The target is the bifunctional protein PyrR from Lentisphaerota.

Target sequence: MQQHDRKLLFDEKKIAGDIEKVAKAICSDFSKDDLAEIAFLGIQLKGLPFARRIVESIKKSSNLEIPLGKLDISMYRDDIGMRKTLPQIHETDIPFDINNRTIILVDDVLHTGRTIRAALDAMSDYGRPAMIKLAVLVDRGMREFPIQADYVGEKHKVSGTEHISVSWKELEGIDAVYLSQKKTGV

Starting nanobody binder, numbered sequentially like the target: QVQLVESGGGSVQAGGSLRLSCAASGVTDNIVLMGWFRQAPGKQREFVAAIDVGSGSTYYADSVKGRFTITRDNAKNTMYLQMDSLKPEDTAVYYCNAKEIDDGFGEYRYWGQGTQVTVSS

In silico complex, binder last:
Amino acid sequence: MQQHDRKLLFDEKKIAGDIEKVAKAICSDFSKDDLAEIAFLGIQLKGLPFARRIVESIKKSSNLEIPLGKLDISMYRDDIGMRKTLPQIHETDIPFDINNRTIILVDDVLHTGRTIRAALDAMSDYGRPAMIKLAVLVDRGMREFPIQADYVGEKHKVSGTEHISVSWKELEGIDAVYLSQKKTGV
Amino acid sequence: QVQLVESGGGSVQAGGSLRLSCAASGVTDNIVLMGWFRQAPGKQREFVAAIDVGSGSTYYADSVKGRFTITRDNAKNTMYLQMDSLKPEDTAVYYCNAKEIDDGFGEYRYWGQGTQVTVSS
């Protein structure tokens, strides 16, 4: 067995600690009354499990039921006409009014910022939030857009030939963050 | 491009066994995980099992641990799901899945067309 080089970077325990850290940071930014007016939006697919776990952590610590929606960004990507493969479309479901609310937008990895730009564009079809804050599990650097996260699990800068990926039990059967390398000859 | 074709589905009585196959073509070094999902009528698609292409590590949903075994034949680019001790709640369309490294907008996934598994009591 060889290689394609997926190294385990963070295990289930580390990820759980990072989720708690992010949840606590969000709670520290808002009074309990303000926290009751927040809603979460998970970017499909990988942002949604992270968002659910943050909301569950806040519920455990504050006894607040915070609304959670899911957002597909596939039709807002800036490379649709340049790709040979059509994007996979997922469900958008926002069971709350986003107008004049603070929205916590959640994704697994912050890389170029292009996914977040697409998410902001997609959100504009649903209303005008008072504020949008961004939470990510991993900030890997290598930005191409002027975008930063307000809440970060781990900063782990990697090169342009390296990839950070997040696995969730709901999708891959394990909670893990992996580092991998591209192979030449692809 | 990656293409996945499932086979081996069918009908079986509770307690029986089936082996699903997933023939893969167009697989590149970018594929990091292969696995199975299933979808029962009226329910959301759910994770069943996966195998890491590089390490060979296997992962299972709790509902199938100890009953299902995922394996891969690297030489044939074929993945298998051995399903033992089948239960009526295992009835679903089973989908083969391959996941590649992030292409800038998240991880891309390839899906087969699905194969029906029906377990009667």

All structures and outcomes here are computed predictions, not measurements.

Q: In the binder's CDR3, K99 pairs with target E172 but lies near positive R6 and K46, while G106 makes no lasting contact. Would K99->E/G106->Y be expected to raise or lower binding?

A: Raise it, most likely, so this variant becomes the reference. E99 forms a salt bridge with target K46, though it sits near negative E172. Y106 rests against target I73, R77, D79, R114 and T115 and hydrogen-bonds to D78. The charge swap, the added aromatic surface or both could help.

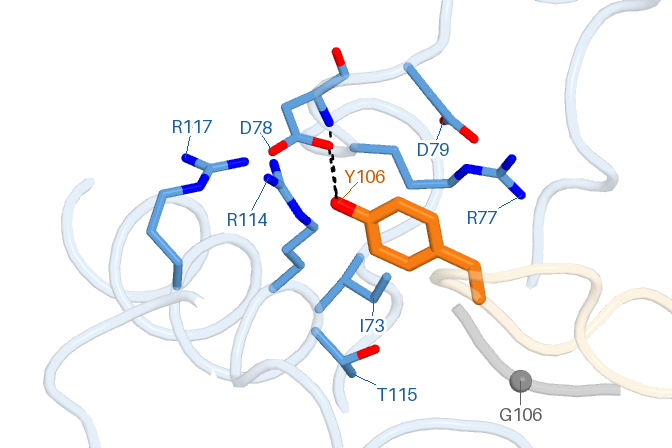
G106->Y, old side chain gray and new orange, with target residues including R77, D78 and R114 in blue. Only one of the repeated predictions is pictured each time, with dashes for its possible hydrogen bonds; the discussion ignores those that don't recur across predictions.

Q: In CDR2, D52 forms a salt bridge with target R6, and Y59 covers target G173 and I174. Is D52->Y/Y59->Q predicted to outperform the reference at binding?

A: No, it underperforms badly, and no reliable complex emerges. Losing the charge pair, the flat ring or both may explain it.

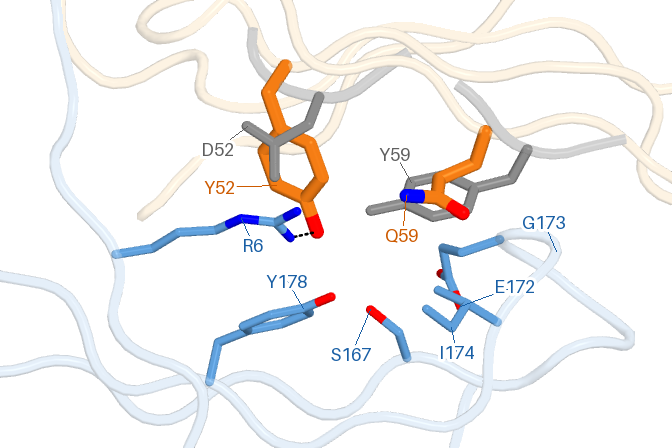
D52->Y/Y59->Q with target R6, G173 and I174.

Q: CDR2's V53 touches target H4, and CDR3's E107 pairs with target K46. Might V53->L/E107->L be expected to bind more poorly?

A: Yes, much poorer binding is expected, with no dependable placement. Leucine cannot balance the lysine's charge, though added bulk at 53 may also matter.

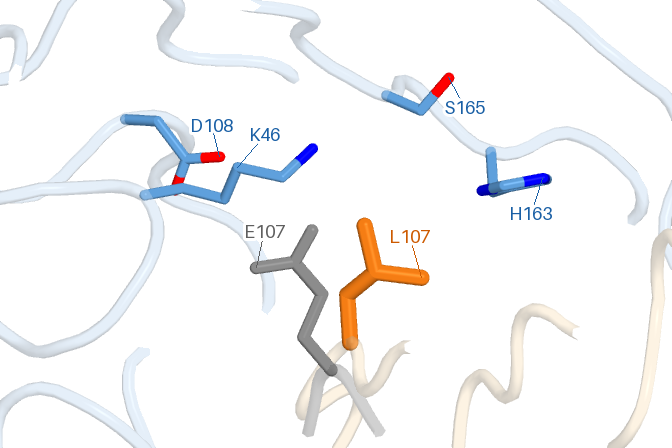
E107->L with target K46 and D108.

Q: CDR2's G54 grazes target H4 and D5, and E99 pairs with target K46. What is the predicted binding outcome of G54->S/E99->D?

A: Severely impaired binding, with an uncertain pose. Aspartate keeps the charge but may be too short to reach K46 well. Serine's share is unknown.

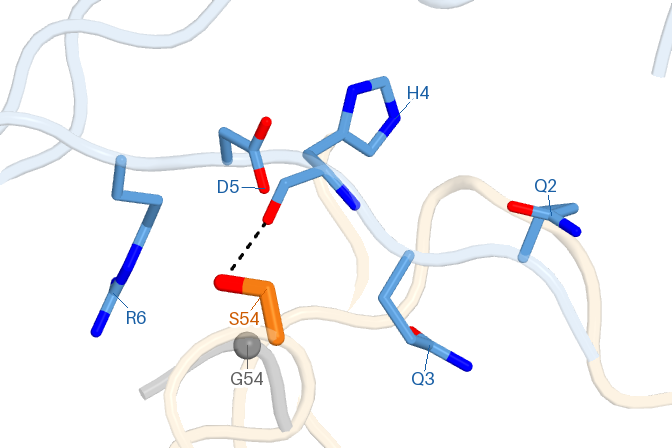
G54->S with target H4 and D5.

Q: CDR1's N30 brushes target H4 and K183, and D52 pairs with target R6. Up, down or flat: predicted binding after N30->D/D52->L?

A: Sharply down, with no convincing complex. Y59 is retained this time, which strengthens the suspicion that target R6 needs its acidic partner.

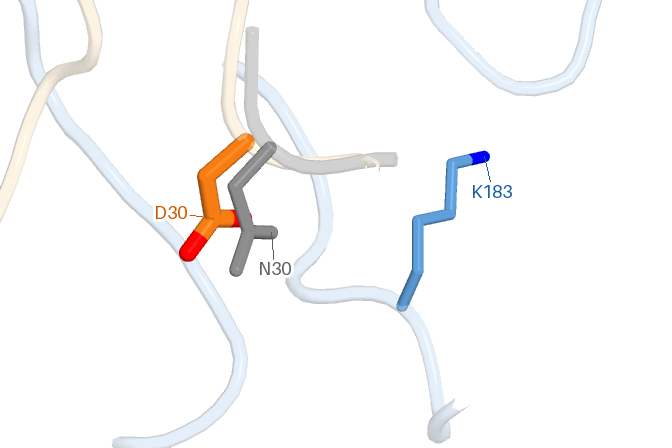
N30->D, overlaid on the reference pose, with target K183.

Q: CDR1's I31 skims target H4. In CDR3, E100 skims target R83, and R109 pairs with target E172 while near positive K46. Would I31->G/E100->P/R109->H be expected to raise or lower binding?

A: Lower it greatly, most likely, and the placement is unreliable. Short, mostly neutral histidine is a poor substitute in a salt bridge, and glycine and proline could each disturb a loop.

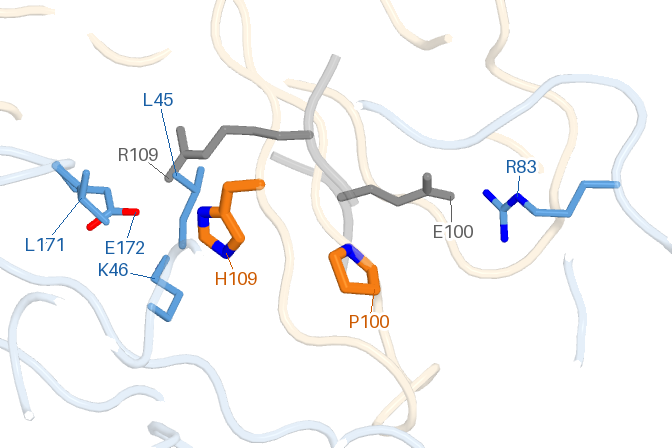
E100->P/R109->H with target K46, R83 and E172.

Q: CDR1's V32 leans on target R6, and CDR3's F105 on target R114. Is V32->P/F105->Y predicted to outperform the reference?

A: No, it underperforms. Y105 keeps R114 and adds target T112, but P32 only grazes target H4 and R6, and binder D102 loses a backbone hydrogen bond to target H163. Looser contact at 32 may contribute.

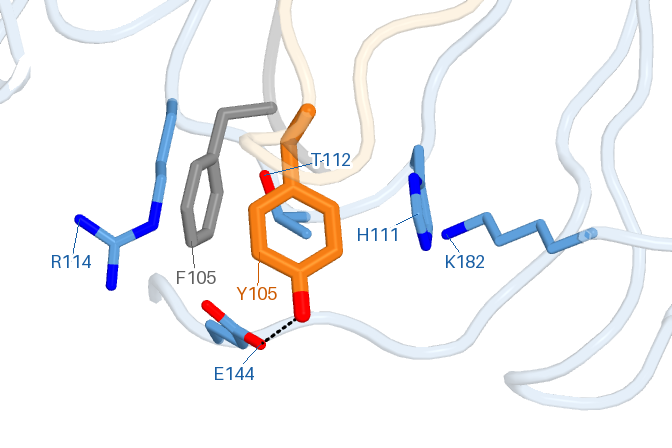
F105->Y with target T112 and R114.

Q: CDR1's D29 touches target K183, E99 pairs with target K46, and CDR3's D103 brushes target H163. Might D29->K/E99->K/D103->T be expected to bind more poorly?

A: Yes, poorer binding is expected. The binder shifts, bringing K29 to target M1 and T103 to target Q2. K99 regains target E172 but again faces positive K46. This fits a preference for glutamate at 99 without isolating it.

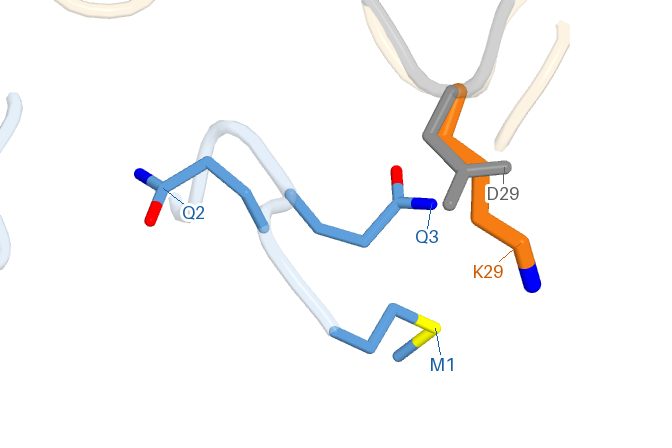
D29->K, the old binder overlaid on the new pose, with target M1 and Q2.

Q: D29 lies against target K183, and Y59 against target G173 and I174. What is the predicted binding outcome of D29->M/Y59->M?

A: Severely impaired binding. Yet M29 lines the target's tail from K183 to V186 and makes a backbone hydrogen bond to H4, while M59 keeps the tyrosine's neighbours. These contacts do not explain the drop, though a flexible chain may fit less well than a ring at 59.

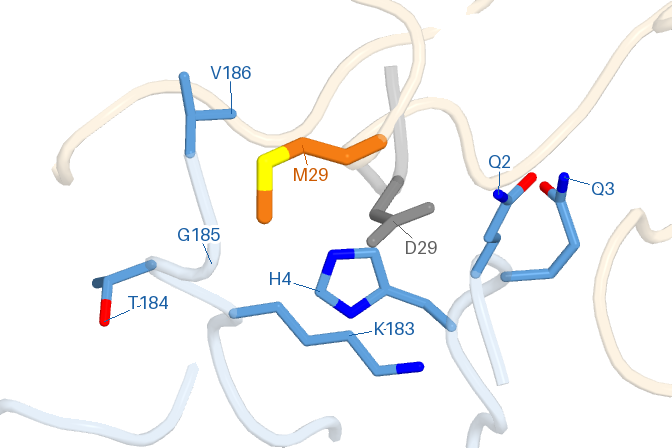
D29->M with target H4 and K183 to V186.

Q: D29 meets target K183, D52 pairs with target R6, and CDR3's Y110 skims target R83. Up, down or flat: predicted binding after D29->H/D52->N/Y110->L?

A: Far down, with no trustworthy pose. Asparagine has roughly aspartate's shape without its charge, so charge may be what counts at 52, although the other mutations cloud the comparison.

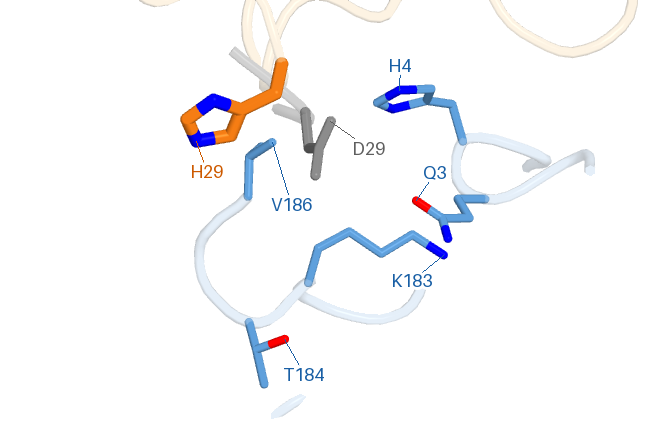
D29->H, overlaid on the reference pose, with target H4 and K183.

Q: V32 rests on target R6, and Y110 has only glancing contact with target R83. Would V32->I/Y110->T be expected to raise or lower binding?

A: Raise it, most likely, and both mutations join the reference. I32 stays on R6, T110 brushes target Q88, and binder D29 leaves target K183. The contacts offer no clear cause, though isoleucine may fit more snugly along the arginine.

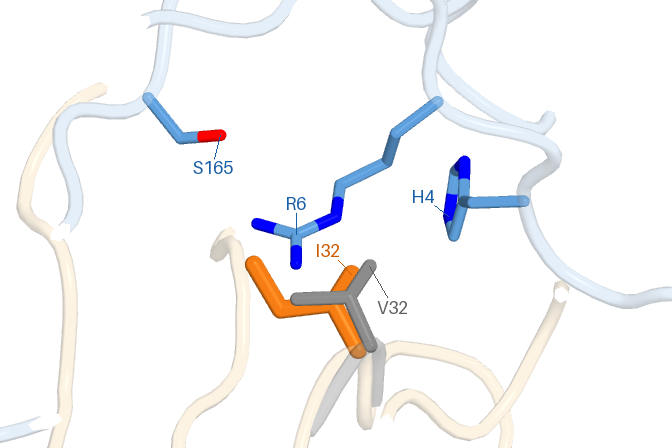
V32->I with target H4 and R6.

Q: G54 grazes target Q2, H4 and D5, and CDR3's Y108 lies against target R83 and hydrogen-bonds to it. Is G54->N/Y108->H predicted to outperform the reference?

A: No, they perform alike, so the reference stays. N54 settles against target H4 and hydrogen-bonds to its backbone, while H108 scarcely reaches R83. Gain and loss may cancel, and position 54 apparently can accept a side chain.

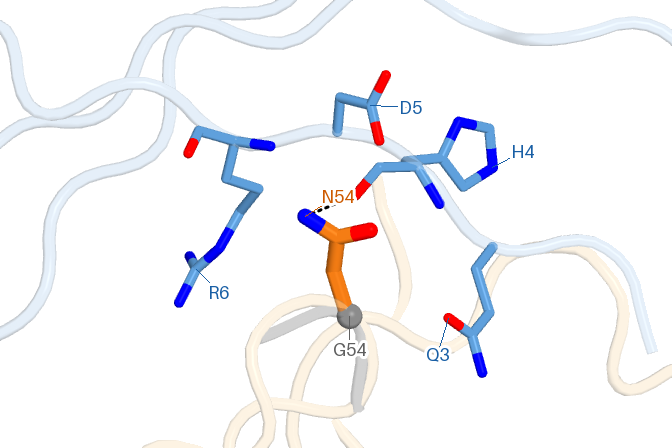
G54->N with target H4 and D5.

Q: In CDR3, D103 touches target K182, G104 has no lasting partner, and Y108 hydrogen-bonds to target R83. Might D103->E/G104->L/Y108->H be expected to bind more poorly?

A: No; it should bind better, and it becomes the reference. The pose shifts: H108 meets target Q88, F105 settles on target H163 and K182, and Y106 gives up target R77 and D78. E103 only skims the target and L104 makes no lasting contact, so the gain may come from reshaping the loop.

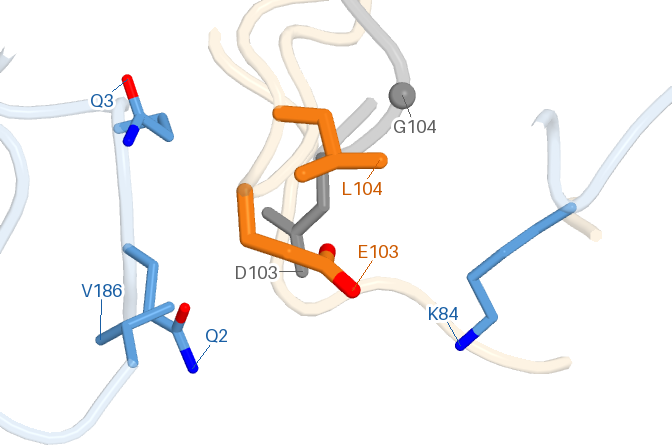
D103->E/G104->L, the old binder overlaid on the new pose, with target K84 and V186.

Q: D52 pairs with target R6, Y59 covers target G173 and I174, and Y106 contacts target R83 and hydrogen-bonds to D79. What is the predicted binding outcome of D52->S/Y59->S/Y106->R?

A: Severely impaired binding, with no credible complex. Serine supplies neither a charge nor a broad surface, and arginine at 106 might be repelled by target R83.

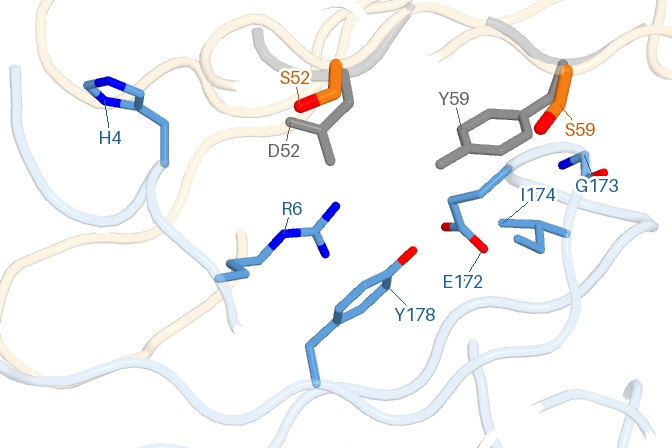
D52->S/Y59->S, overlaid on the reference pose, with target R6, G173 and I174.

Q: CDR1's L33 sits against target E172, beside Y59's patch at G173 and I174. Up, down or flat: predicted binding after L33->G/Y59->H?

A: Down. H59 keeps the same neighbours, but G33 loses contact. Binder A50 now meets E172, and R109 loses its hydrogen bond to the backbone of target L171. Smaller side chains probably cover this loop less well.

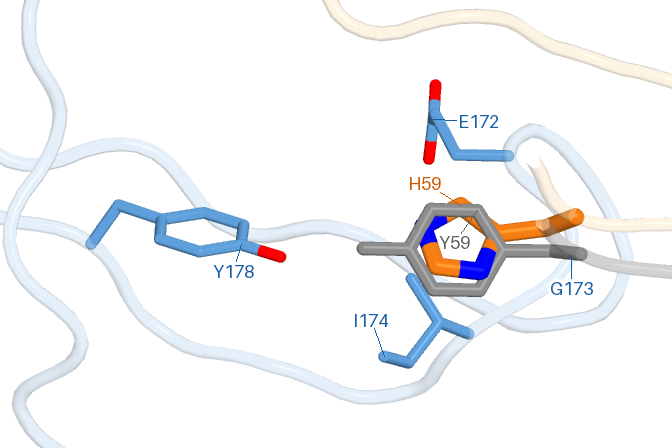
Y59->H with target G173 and I174.

Q: CDR2's A50 brushes target E172, and F105 lies on target H163 and K182. Would A50->T/F105->R be expected to raise or lower binding?

A: Neither; it would likely leave binding about unchanged, so the reference stays. In a shifted pose, T50 presses on E172, R105 has no lasting partner and Y106 loses its hydrogen bond to target D79. New CDR1 contacts with target H4 and R6 may compensate.

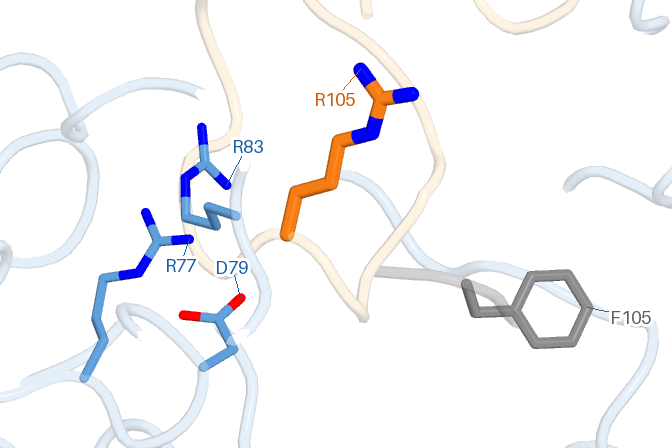
F105->R, the old binder overlaid on the new pose, with target R77, D79 and R83.

The best design carries V32->I/K99->E/D103->E/G104->L/G106->Y/Y108->H/Y110->T. It has a confidently modelled interface and is predicted to bind far better than the starting nanobody.

Final sequence: QVQLVESGGGSVQAGGSLRLSCAASGVTDNIILMGWFRQAPGKQREFVAAIDVGSGSTYYADSVKGRFTITRDNAKNTMYLQMDSLKPEDTAVYYCNAEEIDELFYEHRTWGQGTQVTVSS

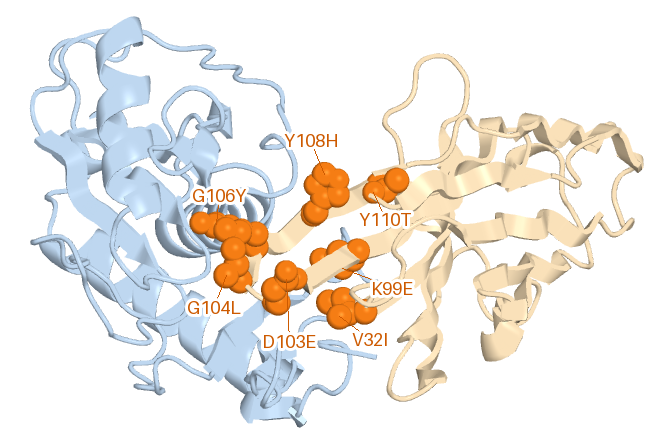
The final complex, target pale blue and binder pale orange, with side chains that differ from the start as orange spheres.

The predictions favor matched charges: binder D52 for target R6, binder E99 and E107 for target K46, and binder R109 for target E172. They also favor broad, largely nonpolar cover for the target's L171 to I174 loop, supplied by L33, Y59 and framework F37 and F47. Around that core, binder I32 meets target H4 and R6, I101 meets H163, Y106 offers a ring and hydrogen bond to the D79 and R83 region, and H108 meets Q88. Binder positions 54 and 105 look more tolerant.

The predictions argue against neutralising those charges, shortening E99 or restoring lysine there, replacing Y59, and putting proline or glycine at 31 to 33. Replacing D29 also fares poorly, although its K183 contact seems dispensable. Because every variant combines mutations, each single-position preference remains an inference.